The starting design was an antibody Fv directed against the head-to-tail stopper protein. Calls on binding here rest on predicted interface quality, and neither structures nor outcomes were checked by experiment.

Target sequence: MSTIPGWLLRHTVTIEAYIGDSAYSPLYAAPVTARAFVEEKVRTVRNRDGEEVVSSTTVYLLPTQDCPPESRVTTHTGRTASVITSALHDGGGLPTPDHREVTLT

Starting design: VH: QVQLVQSGAEVKKPGSSVKVSCKASGGSDTDSAIHWVRQAPGQGLEYLGYIYTGLDIKNYNEKFKGRVTITADKSTSTAYMELSSLRSEDTAVYYCARILHDDEYYEESYWGQGTMVTVSS VL: DVVMTQSPLSLPVTLGQPASISCRSSQSVEFDDGENLLYWFQQRPGQSPRRLIYKVSYRESGVPDRFSGSGSGTDFTLKISRVEAEDVGVYYCMQPDYGRLTFGQGTKLEIK

Predicted structure:
């Protein structure tokens, strides 16, 4: 089983995982740091409501890193953005390396 | 043992394109990066870009922005580098290589034999 | 872009004597996790380059222990304790910053 290579995960990001909402604001878990590959890449993705939205950044993470939609991610440049999509690519028999792919606003 | 075998030398006219192939043989790891580097006669090494085949992640040296395209065909274990709008200063030996160390999976590096591309009017 | 500057560019050395090659980067090559990712390559006449040293100081398999690398941050050194005839060639430092690899200009080592 292969995992995304360490030389690719050369950035450190801060992740505040989304855990729900309060009356007026989202609730987040305590911040954790994670190794990542951050790619500044404009792309169109579909959010939870099925709407097409523009993402400016894709973050590649270890498959074990929790980062659900609506989470807050601060990249290595200090920019904080919200997670639009979070896809786990974990399947032992697949030809791709195991990873989590996250798109940010 | 992995070998990187490149396509043969090419002579091209200015304004045309060249596509160099780089085949991995001898049972390489999946999910590897193939880097492209060139060397003009009597000159140093100049980086072109890479493809990480596991995720189809590509990155190009900005000097070549818009002129270089790097692709791979995992079914044949072959990477390709295409350079368009050729100029005489693009005359060089073009190498494919596995350059970077992977802490978890890959310790050895391998360079192809080089492909001479000559651009002349 | 990270500019890698080597010194000297030409290095004539008497057989059996030490040689030292300096590499300076325009920005730190320290990764976000504190690891310095600095590589040295050797290109013998008429051959493809080969990786000599990875991660500042780790020798590639088959590289003699007379080669050593050191440094951190922006200043790095490749040393050959006793130069042999087979060491003739051009030496390049390289940094891999996020796939924007840049090489030094090369140092041509010759036996005088």
């Amino acid at each position: 089983m292969s995992t995304i290579p360490g030389w690719l995960l050369r950035h450190t990001v801060t992740i505040e995982a989304y855990i729900g909402d309060s009356a007026y604001s989202p609730l987040y878990a305590a911040p954790v740091t994670a190794r990542a590959f951050v790619e500044e890449k404009v792309r169109t993705v579909r959010n939870r409501d099925g709407e097409e939205v523009v993402s400016s950044t894709t973050v590649y993470l270890l498959p074990t890193q929790d980062c659900p939609p609506e989470s807050r991610v601060t990249t290595h440049t200090g920019r904080t953005a919200s997670v639009i999509t979070s896809a786990l690519h974990d399947g032992g028999g697949l030809p791709t390396p195991d990873h989590r792919e996250v798109t940010l606003t | 043992q992995v070998q990187l075998v490149q396509s043969g030398a090419e002579v091209k006219k200015p304004g045309s394109s060249v596509k160099v192939s780089c085949k991995a043989s001898g049972g390489s790891d999946t999910d590897s990066a193939i880097h492209w580097v060139r060397q003009a006669p009597g000159q140093g090494l100049e980086y072109l870009g890479y493809i990480y085949t596991g995720l189809d992640i590509k990155n190009y040296n900005e000097k070549f922005k818009g002129r270089v395209t790097i692709t791979a065909d995992k079914s044949t274990s072959t990477a390709y580098m295409e350079l368009s709008s050729l100029r005489s200063e693009d005359t060089a030996v073009y190498y494919c290589a596995r350059i970077l160390h992977d802490d978890e999976y890959y310790e050895e590096s391998y360079w192809g034999q080089g492909t001479m591309v000559t651009v002349s009017s | 872009d990270v500019v890698m500057t080597q010194s000297p560019l030409s290095l004539p050395v008497t057989l059996g004597q030490p040689a030292s090659i300096s590499c300076r980067s325009s920005q730190s090559v320290e990764f976000d996790d504190g690891e310095n990712l600095l590589y040295w390559f050797q290109q013998r006449p008429g051959q493809s380059p080969r990786r000599l040293i990875y991660k500042v100081s780790y020798r590639e398999s088959g590289v003699p222990d007379r080669f050593s690398g050191s440094g951190s941050g922006t200043d790095f050194t490749l040393k050959i304790s006793r130069v042999e005839a087979e060491d003739v060639g051009v030496y390049y430092c390289m940094q891999p910053d996020y796939g924007r690899l840049t090489f030094g200009q090369g140092t041509k080592l010759e036996i005088k």

Residues are numbered sequentially along each chain. Heavy-chain Ala33, Tyr50, Leu100 and Asp102 gathered around target Trp7, in a short helix. Heavy-chain Tyr52, Leu55 and Ile57 covered a largely hydrophobic patch including target Leu8, Phe37, Tyr60 and Pro97, while the light chain met target Arg10, His11 and Thr12.

## Variant 1

In CDR-L1, light-chain Phe31 to Leu was paired with Asp32 to Gln. The phenylalanine had rested against target Arg10, while the aspartate had touched target His11 and hydrogen-bonded to the Thr12 backbone. The variant was a poorer predicted binder than the starting design. It could not be placed reliably on the target, leaving the cause unclear.

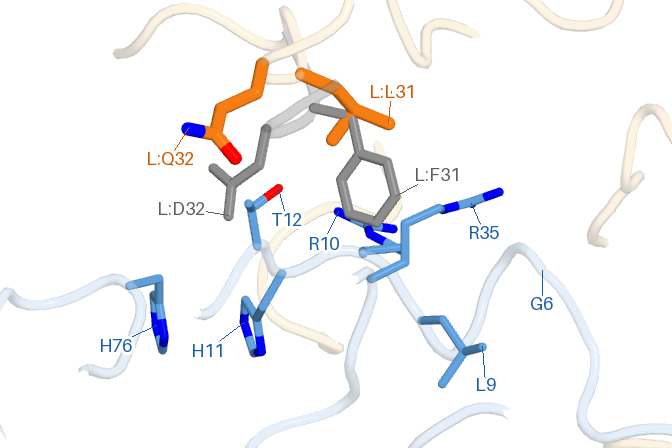
Light-chain Phe31 to Leu and Asp32 to Gln are overlaid on the earlier pose near target Arg10, His11 and Thr12, with old side chains gray, new ones orange and target residues blue. Each close-up shows one of several predicted models, with close polar atoms joined by dashes; the text follows the consensus of the predictions, so the two can differ.

## Variant 2

Light-chain Asp97 to Leu changed a CDR-L3 residue with no consistent target contact. This was predicted to diminish binding. No dependable pose emerged to explain why.

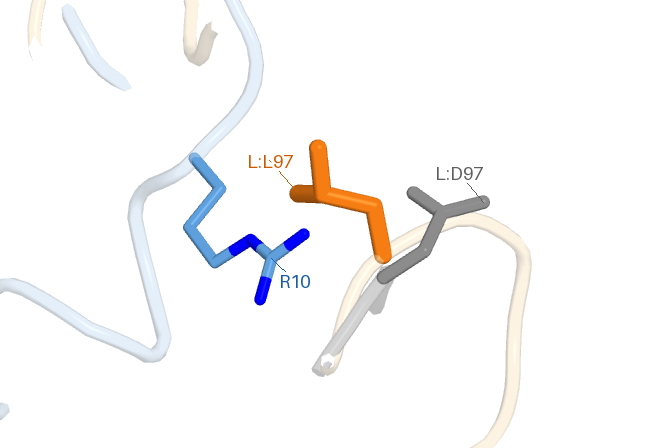
Light-chain Asp97 to Leu is overlaid on the earlier pose beside target Arg10.

## Variant 3

Heavy-chain Asp102 to Tyr replaced a CDR-H3 residue lying against target Pro5 and Trp7. Predicted binding was about the same. The tyrosine touched target Pro5 and Gly6, apparently trading one contact for another.

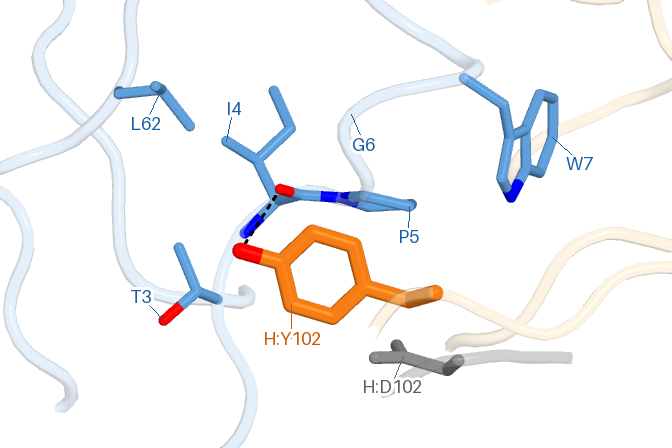
Heavy-chain Asp102 to Tyr appears near target Pro5, Gly6 and Trp7, with the old binder overlaid on the new pose.

## Variant 4

Light-chain Tyr98 to Val removed a CDR-L3 ring that had leaned on target Arg10 and His11. The complex was expected to be similarly stable. Valine only grazed target Trp7 and Arg10, but light-chain Asp32 gained a hydrogen bond to target Thr12, which may have compensated.

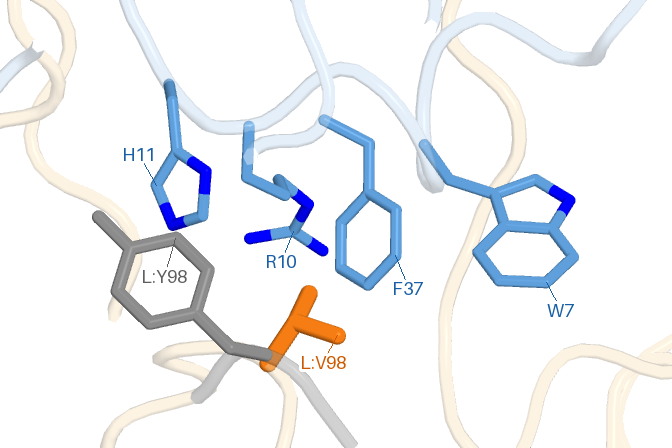
Light-chain Tyr98 to Val is shown with target Trp7, Arg10 and His11.

## Variant 5

Light-chain Asp32 to Ser shortened the residue that met target His11 and the Thr12 backbone. Predicted binding hardly moved, and the starting design remained the running best. Serine hydrogen-bonded to target Arg35 instead, suggesting an even exchange of polar contacts.

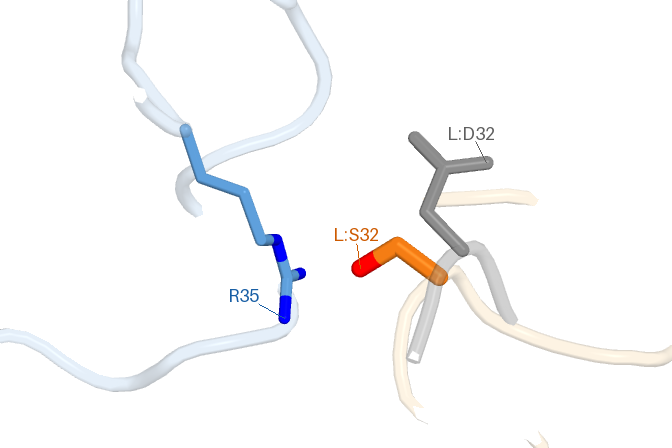
Light-chain Asp32 to Ser appears beside target Arg35, with the old binder overlaid on the new pose.

## Variant 6

Heavy-chain Asp31 to Asn in CDR-H1 came with Ile57 to Leu in CDR-H2. The aspartate had hydrogen-bonded to target Ser2, and the isoleucine had sat against target Phe37 and Tyr60. This was a far better predicted binder and became the running best.

The asparagine hydrogen-bonded to the backbone of target Pro95 and touched Thr96 and Pro97. The leucine kept both aromatic partners and added target Leu8. Heavy-chain His35, Asn59 and Asp103 also gained contacts with target Trp7, Arg10 and the Gly6 backbone, respectively. Leucine branches farther from the backbone than isoleucine and may have fitted the hydrophobic patch better, though neither substitution was tested alone.

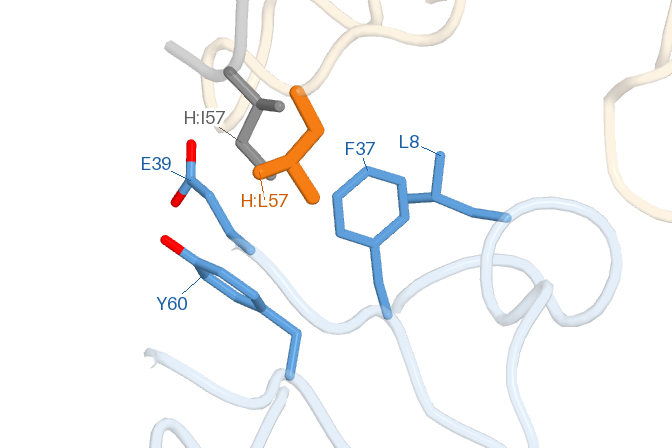
Heavy-chain Ile57 to Leu is shown with target Leu8, Phe37 and Tyr60.

## Variant 7

Heavy-chain Glu104 to Pro in CDR-H3 accompanied light-chain Arg100 to Asp in CDR-L3. The glutamate had brushed target Thr3, and the arginine had sat near the likewise positive target Arg10. The pair was predicted to stabilize the complex and was carried forward.

The aspartate formed a salt bridge with target Arg10, while the proline made no lasting contact. Heavy-chain Asn31 lost target Thr96, and heavy-chain Asp103 lost its backbone hydrogen bond. Turning repulsion into attraction plausibly helped, although the proline's share could not be separated.

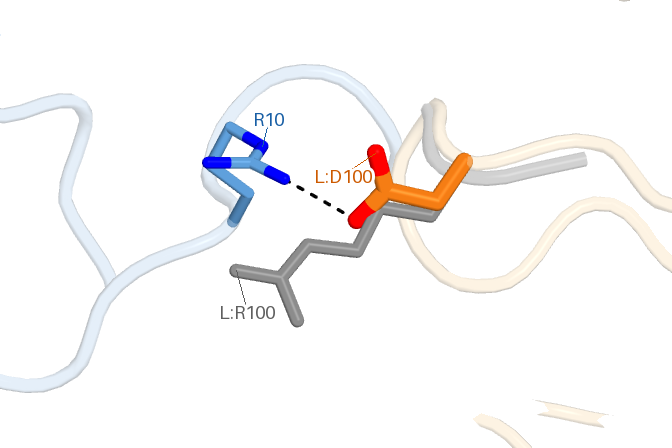
Light-chain Arg100 to Asp is shown beside target Arg10.

## Variant 8

Light-chain Pro96 to Asn altered a CDR-L3 residue that had not steadily engaged the target. It was predicted to boost binding and joined the running best.

The asparagine only skimmed target Trp7, but light-chain Tyr98 gained contact with target Leu9 and used its backbone to hydrogen-bond to target Arg10. Heavy-chain Leu55 lost target Tyr60, and light-chain Asp32 lost its contacts with target Arg35, including a salt bridge. The benefit was probably indirect, with the loop settling differently once free of proline's constraint.

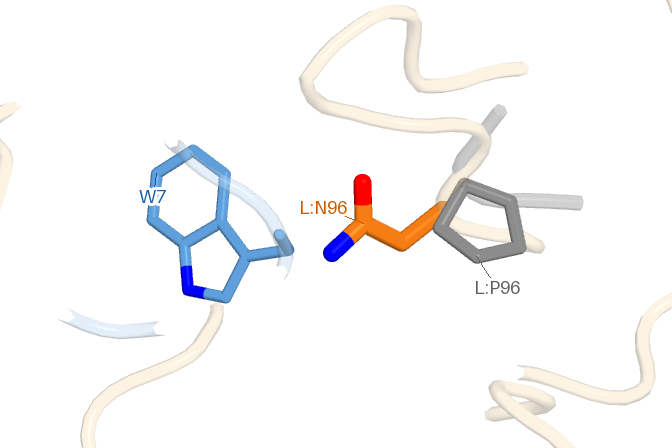
Light-chain Pro96 to Asn is shown near target Trp7.

## Variant 9

Heavy-chain Asp102 to Glu and Glu108 to Gly were combined with light-chain Phe31 to Asp and Asp100 to Arg. Neither CDR-H3 residue had a persistent contact at this stage, whereas the phenylalanine touched target Gly6 and Trp7, and light-chain Asp100 paired with target Arg10. Predicted binding stayed about level, so none was kept.

The light-chain 31 contacts disappeared, like charges met again at target Arg10, and light-chain Tyr98 lost its recent gains. A restored salt bridge between light-chain Asp32 and target Arg35 may have offset these losses.

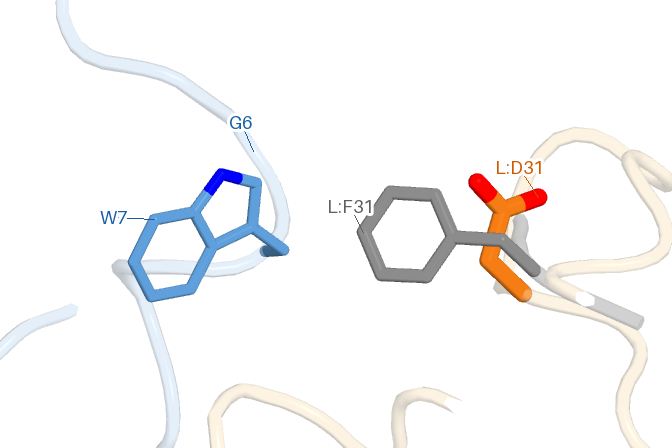
Light-chain Phe31 to Asp is shown with target Gly6 and Trp7.

## Variant 10

Light-chain Glu30 to Val changed a CDR-L1 residue with no regular target partner. It made little difference to predicted binding and was set aside. Valine also stayed off the target, which probably explains the result, although heavy-chain Asn59 gained a hydrogen bond to target Arg10.

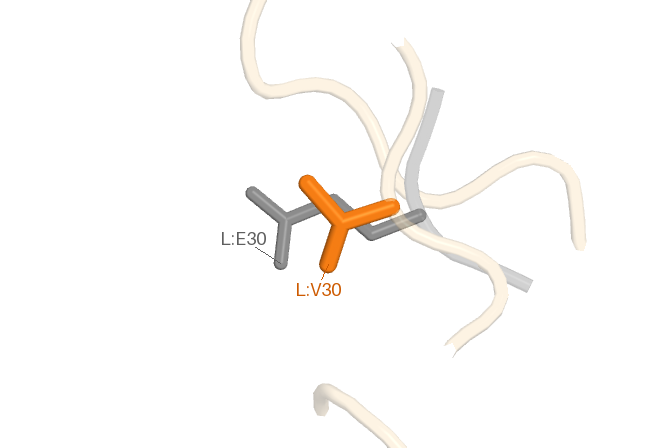
Light-chain Glu30 to Val is shown with no target residue close enough to draw.

## Variant 11

Heavy-chain Gly54 to Ala in CDR-H2 was paired with light-chain Asp97 to Leu, both at positions lacking a stable contact. The variant was a comparable predicted binder and was not adopted.

Alanine lightly touched target Thr96 and Pro97, and leucine found no partner. The salt bridge to target Arg35 returned, perhaps balancing lost contacts with target Trp7, Arg10 and Pro95. The contrast with variant 2 suggests that the leucine's effect depended on the surrounding sequence.

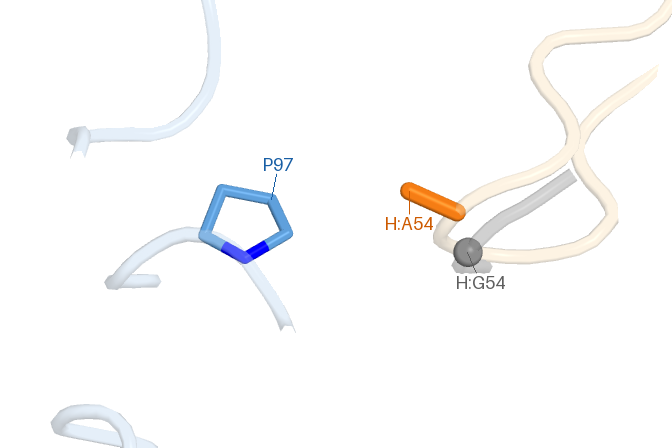
Heavy-chain Gly54 to Ala is shown beside target Pro97.

## Variant 12

Heavy-chain Tyr106 to Asp in CDR-H3 came with light-chain Glu30 to Val. Neither original residue had consistently reached the target. Predicted stability was essentially unchanged, and the running best stood. The replacements made no steady contacts either, suggesting that both lay outside the interface.

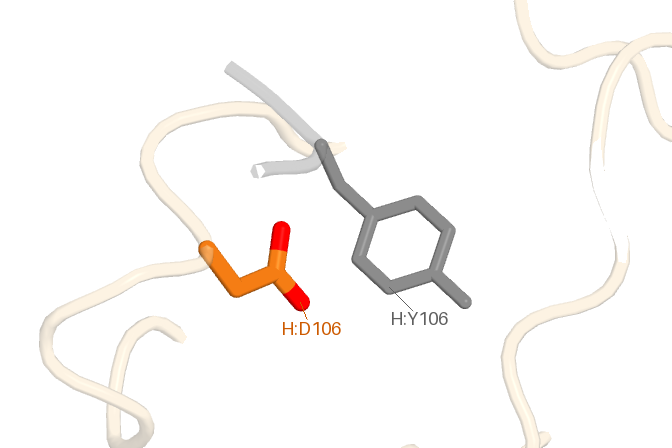
Heavy-chain Tyr106 to Asp is shown with the old binder overlaid on the new pose and no target residue in range.

## Variant 13

Heavy-chain Gly54 to Ala was combined with light-chain Glu30 to Val, Phe31 to Asp and Leu37 to Asn in CDR-L1. Only the phenylalanine had held regular contacts, with target Gly6 and Trp7. This variant was expected to be a stronger binder, and all four substitutions entered the running best.

Alanine grazed target Thr96 and Pro97, while the new light-chain residues had no lasting partners. Light-chain Asp32 regained its salt bridge with target Arg35, but heavy-chain Asn31 lost target Pro95 and light-chain Tyr98 lost target Leu9. That bridge had also returned in variants 9 and 11 without a net gain, so the contacts did not fully explain the improvement.

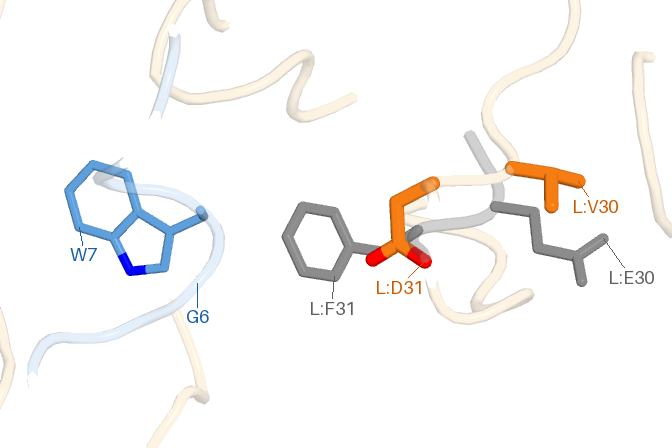
Light-chain Phe31 to Asp and Glu30 to Val are shown with target Gly6 and Trp7.

## Variant 14

Heavy-chain Leu57 to Asn and Asn59 to Trp both altered CDR-H2. The leucine had covered target Leu8, Phe37 and Tyr60, and the asparagine had touched target Arg10. The pair was predicted to destabilize the complex greatly and was dropped.

The new asparagine no longer reached target Tyr60. Tryptophan still met target Arg10, but that residue's salt bridge with light-chain Asp100 vanished, as did heavy-chain contacts with target Ser2 and Pro97. A polar amide on the hydrophobic patch, crowding by the large ring, or both could have been responsible.

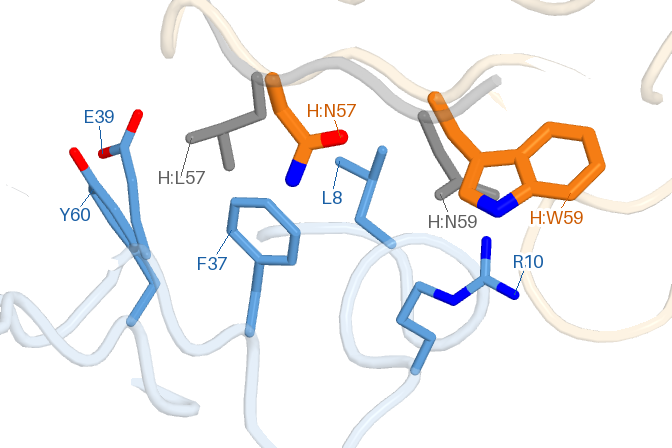
Heavy-chain Leu57 to Asn and Asn59 to Trp are shown with target Leu8, Arg10, Phe37 and Tyr60.

## Variant 15

Heavy-chain Ala33 to Lys in CDR-H1 accompanied heavy-chain Leu57 to Gly. The alanine had sat against target Trp7, and the leucine against target Leu8, Phe37 and Tyr60. The result was a far poorer predicted binder and was discarded. No reliable pose was found, but lysine may have crowded the tryptophan, and glycine may have left the hydrophobic patch uncovered.

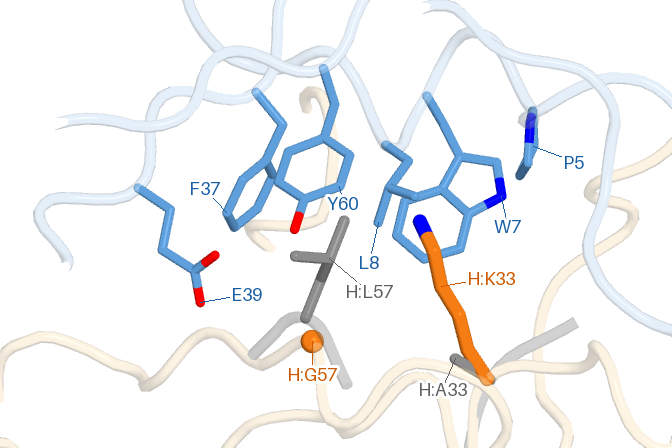
Heavy-chain Ala33 to Lys and Leu57 to Gly are overlaid on the earlier pose near target Trp7, Leu8, Phe37 and Tyr60.

## Variant 16

Heavy-chain Ser32 to Tyr (CDR-H1) and Pro104 to Glu came with light-chain Tyr58 to Asn (CDR-L2) and Asp100 to Ser. Only the aspartate had a steady partner, target Arg10. Predicted binding was much the same, and none was kept.

Serine scarcely reached that arginine, and the new tyrosine and asparagine stayed off the target. Glutamate lay against target Ser2 and Thr3 and hydrogen-bonded to the latter, possibly making up for the lost salt bridge.

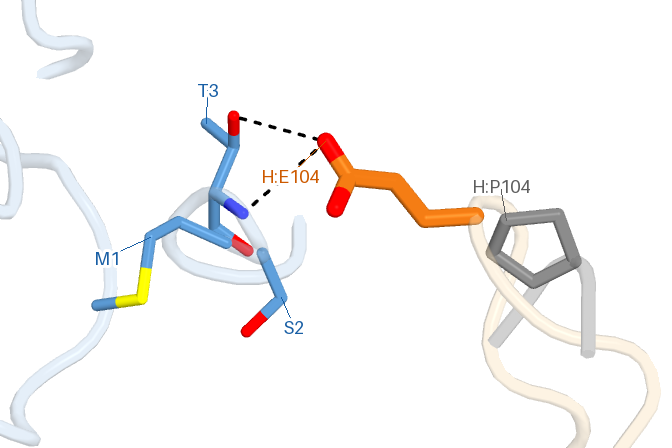
Heavy-chain Pro104 to Glu is shown with target Met1, Ser2 and Thr3.

## The final design and what the target wants

Variant 13 was the best overall, a far better predicted binder than the start, with a confidently modelled interface. It carried heavy-chain Asn31, Ala54, Leu57 and Pro104, and light-chain Val30, Asp31, Asn37, Asn96 and Asp100.

Final design: VH: QVQLVQSGAEVKKPGSSVKVSCKASGGSDTNSAIHWVRQAPGQGLEYLGYIYTALDLKNYNEKFKGRVTITADKSTSTAYMELSSLRSEDTAVYYCARILHDDPYYEESYWGQGTMVTVSS VL: DVVMTQSPLSLPVTLGQPASISCRSSQSVVDDDGENNLYWFQQRPGQSPRRLIYKVSYRESGVPDRFSGSGSGTDFTLKISRVEAEDVGVYYCMQNDYGDLTFGQGTKLEIK

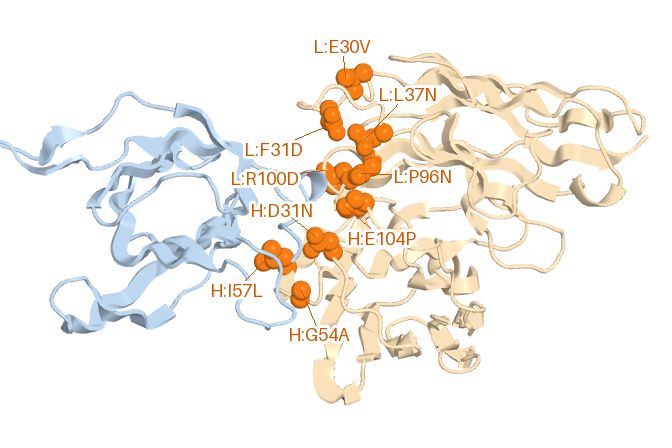
The final complex is shown with the target pale blue, the binder pale orange and side chains that differ from the start as orange spheres.

The predictions favored an aromatic and aliphatic core. Heavy-chain Ala33, Tyr50 and Leu100 met target Trp7, while heavy-chain Tyr52, Leu55 and Leu57 covered the patch around target Leu8, Phe37, Tyr60 and Pro97.

Around that core they favored polar partners: heavy-chain Asn31 for target Ser2 and Thr3, and acidic light-chain Asp32 and Asp100 for target Arg35 and Arg10, although neither salt bridge appeared indispensable. Light-chain position 96 did better with asparagine than proline.

The predictions argued most strongly against a polar residue or glycine at heavy-chain 57 combined with a bulkier residue at heavy-chain 59 or 33. Those substitutions came in pairs, so their individual costs remain unknown.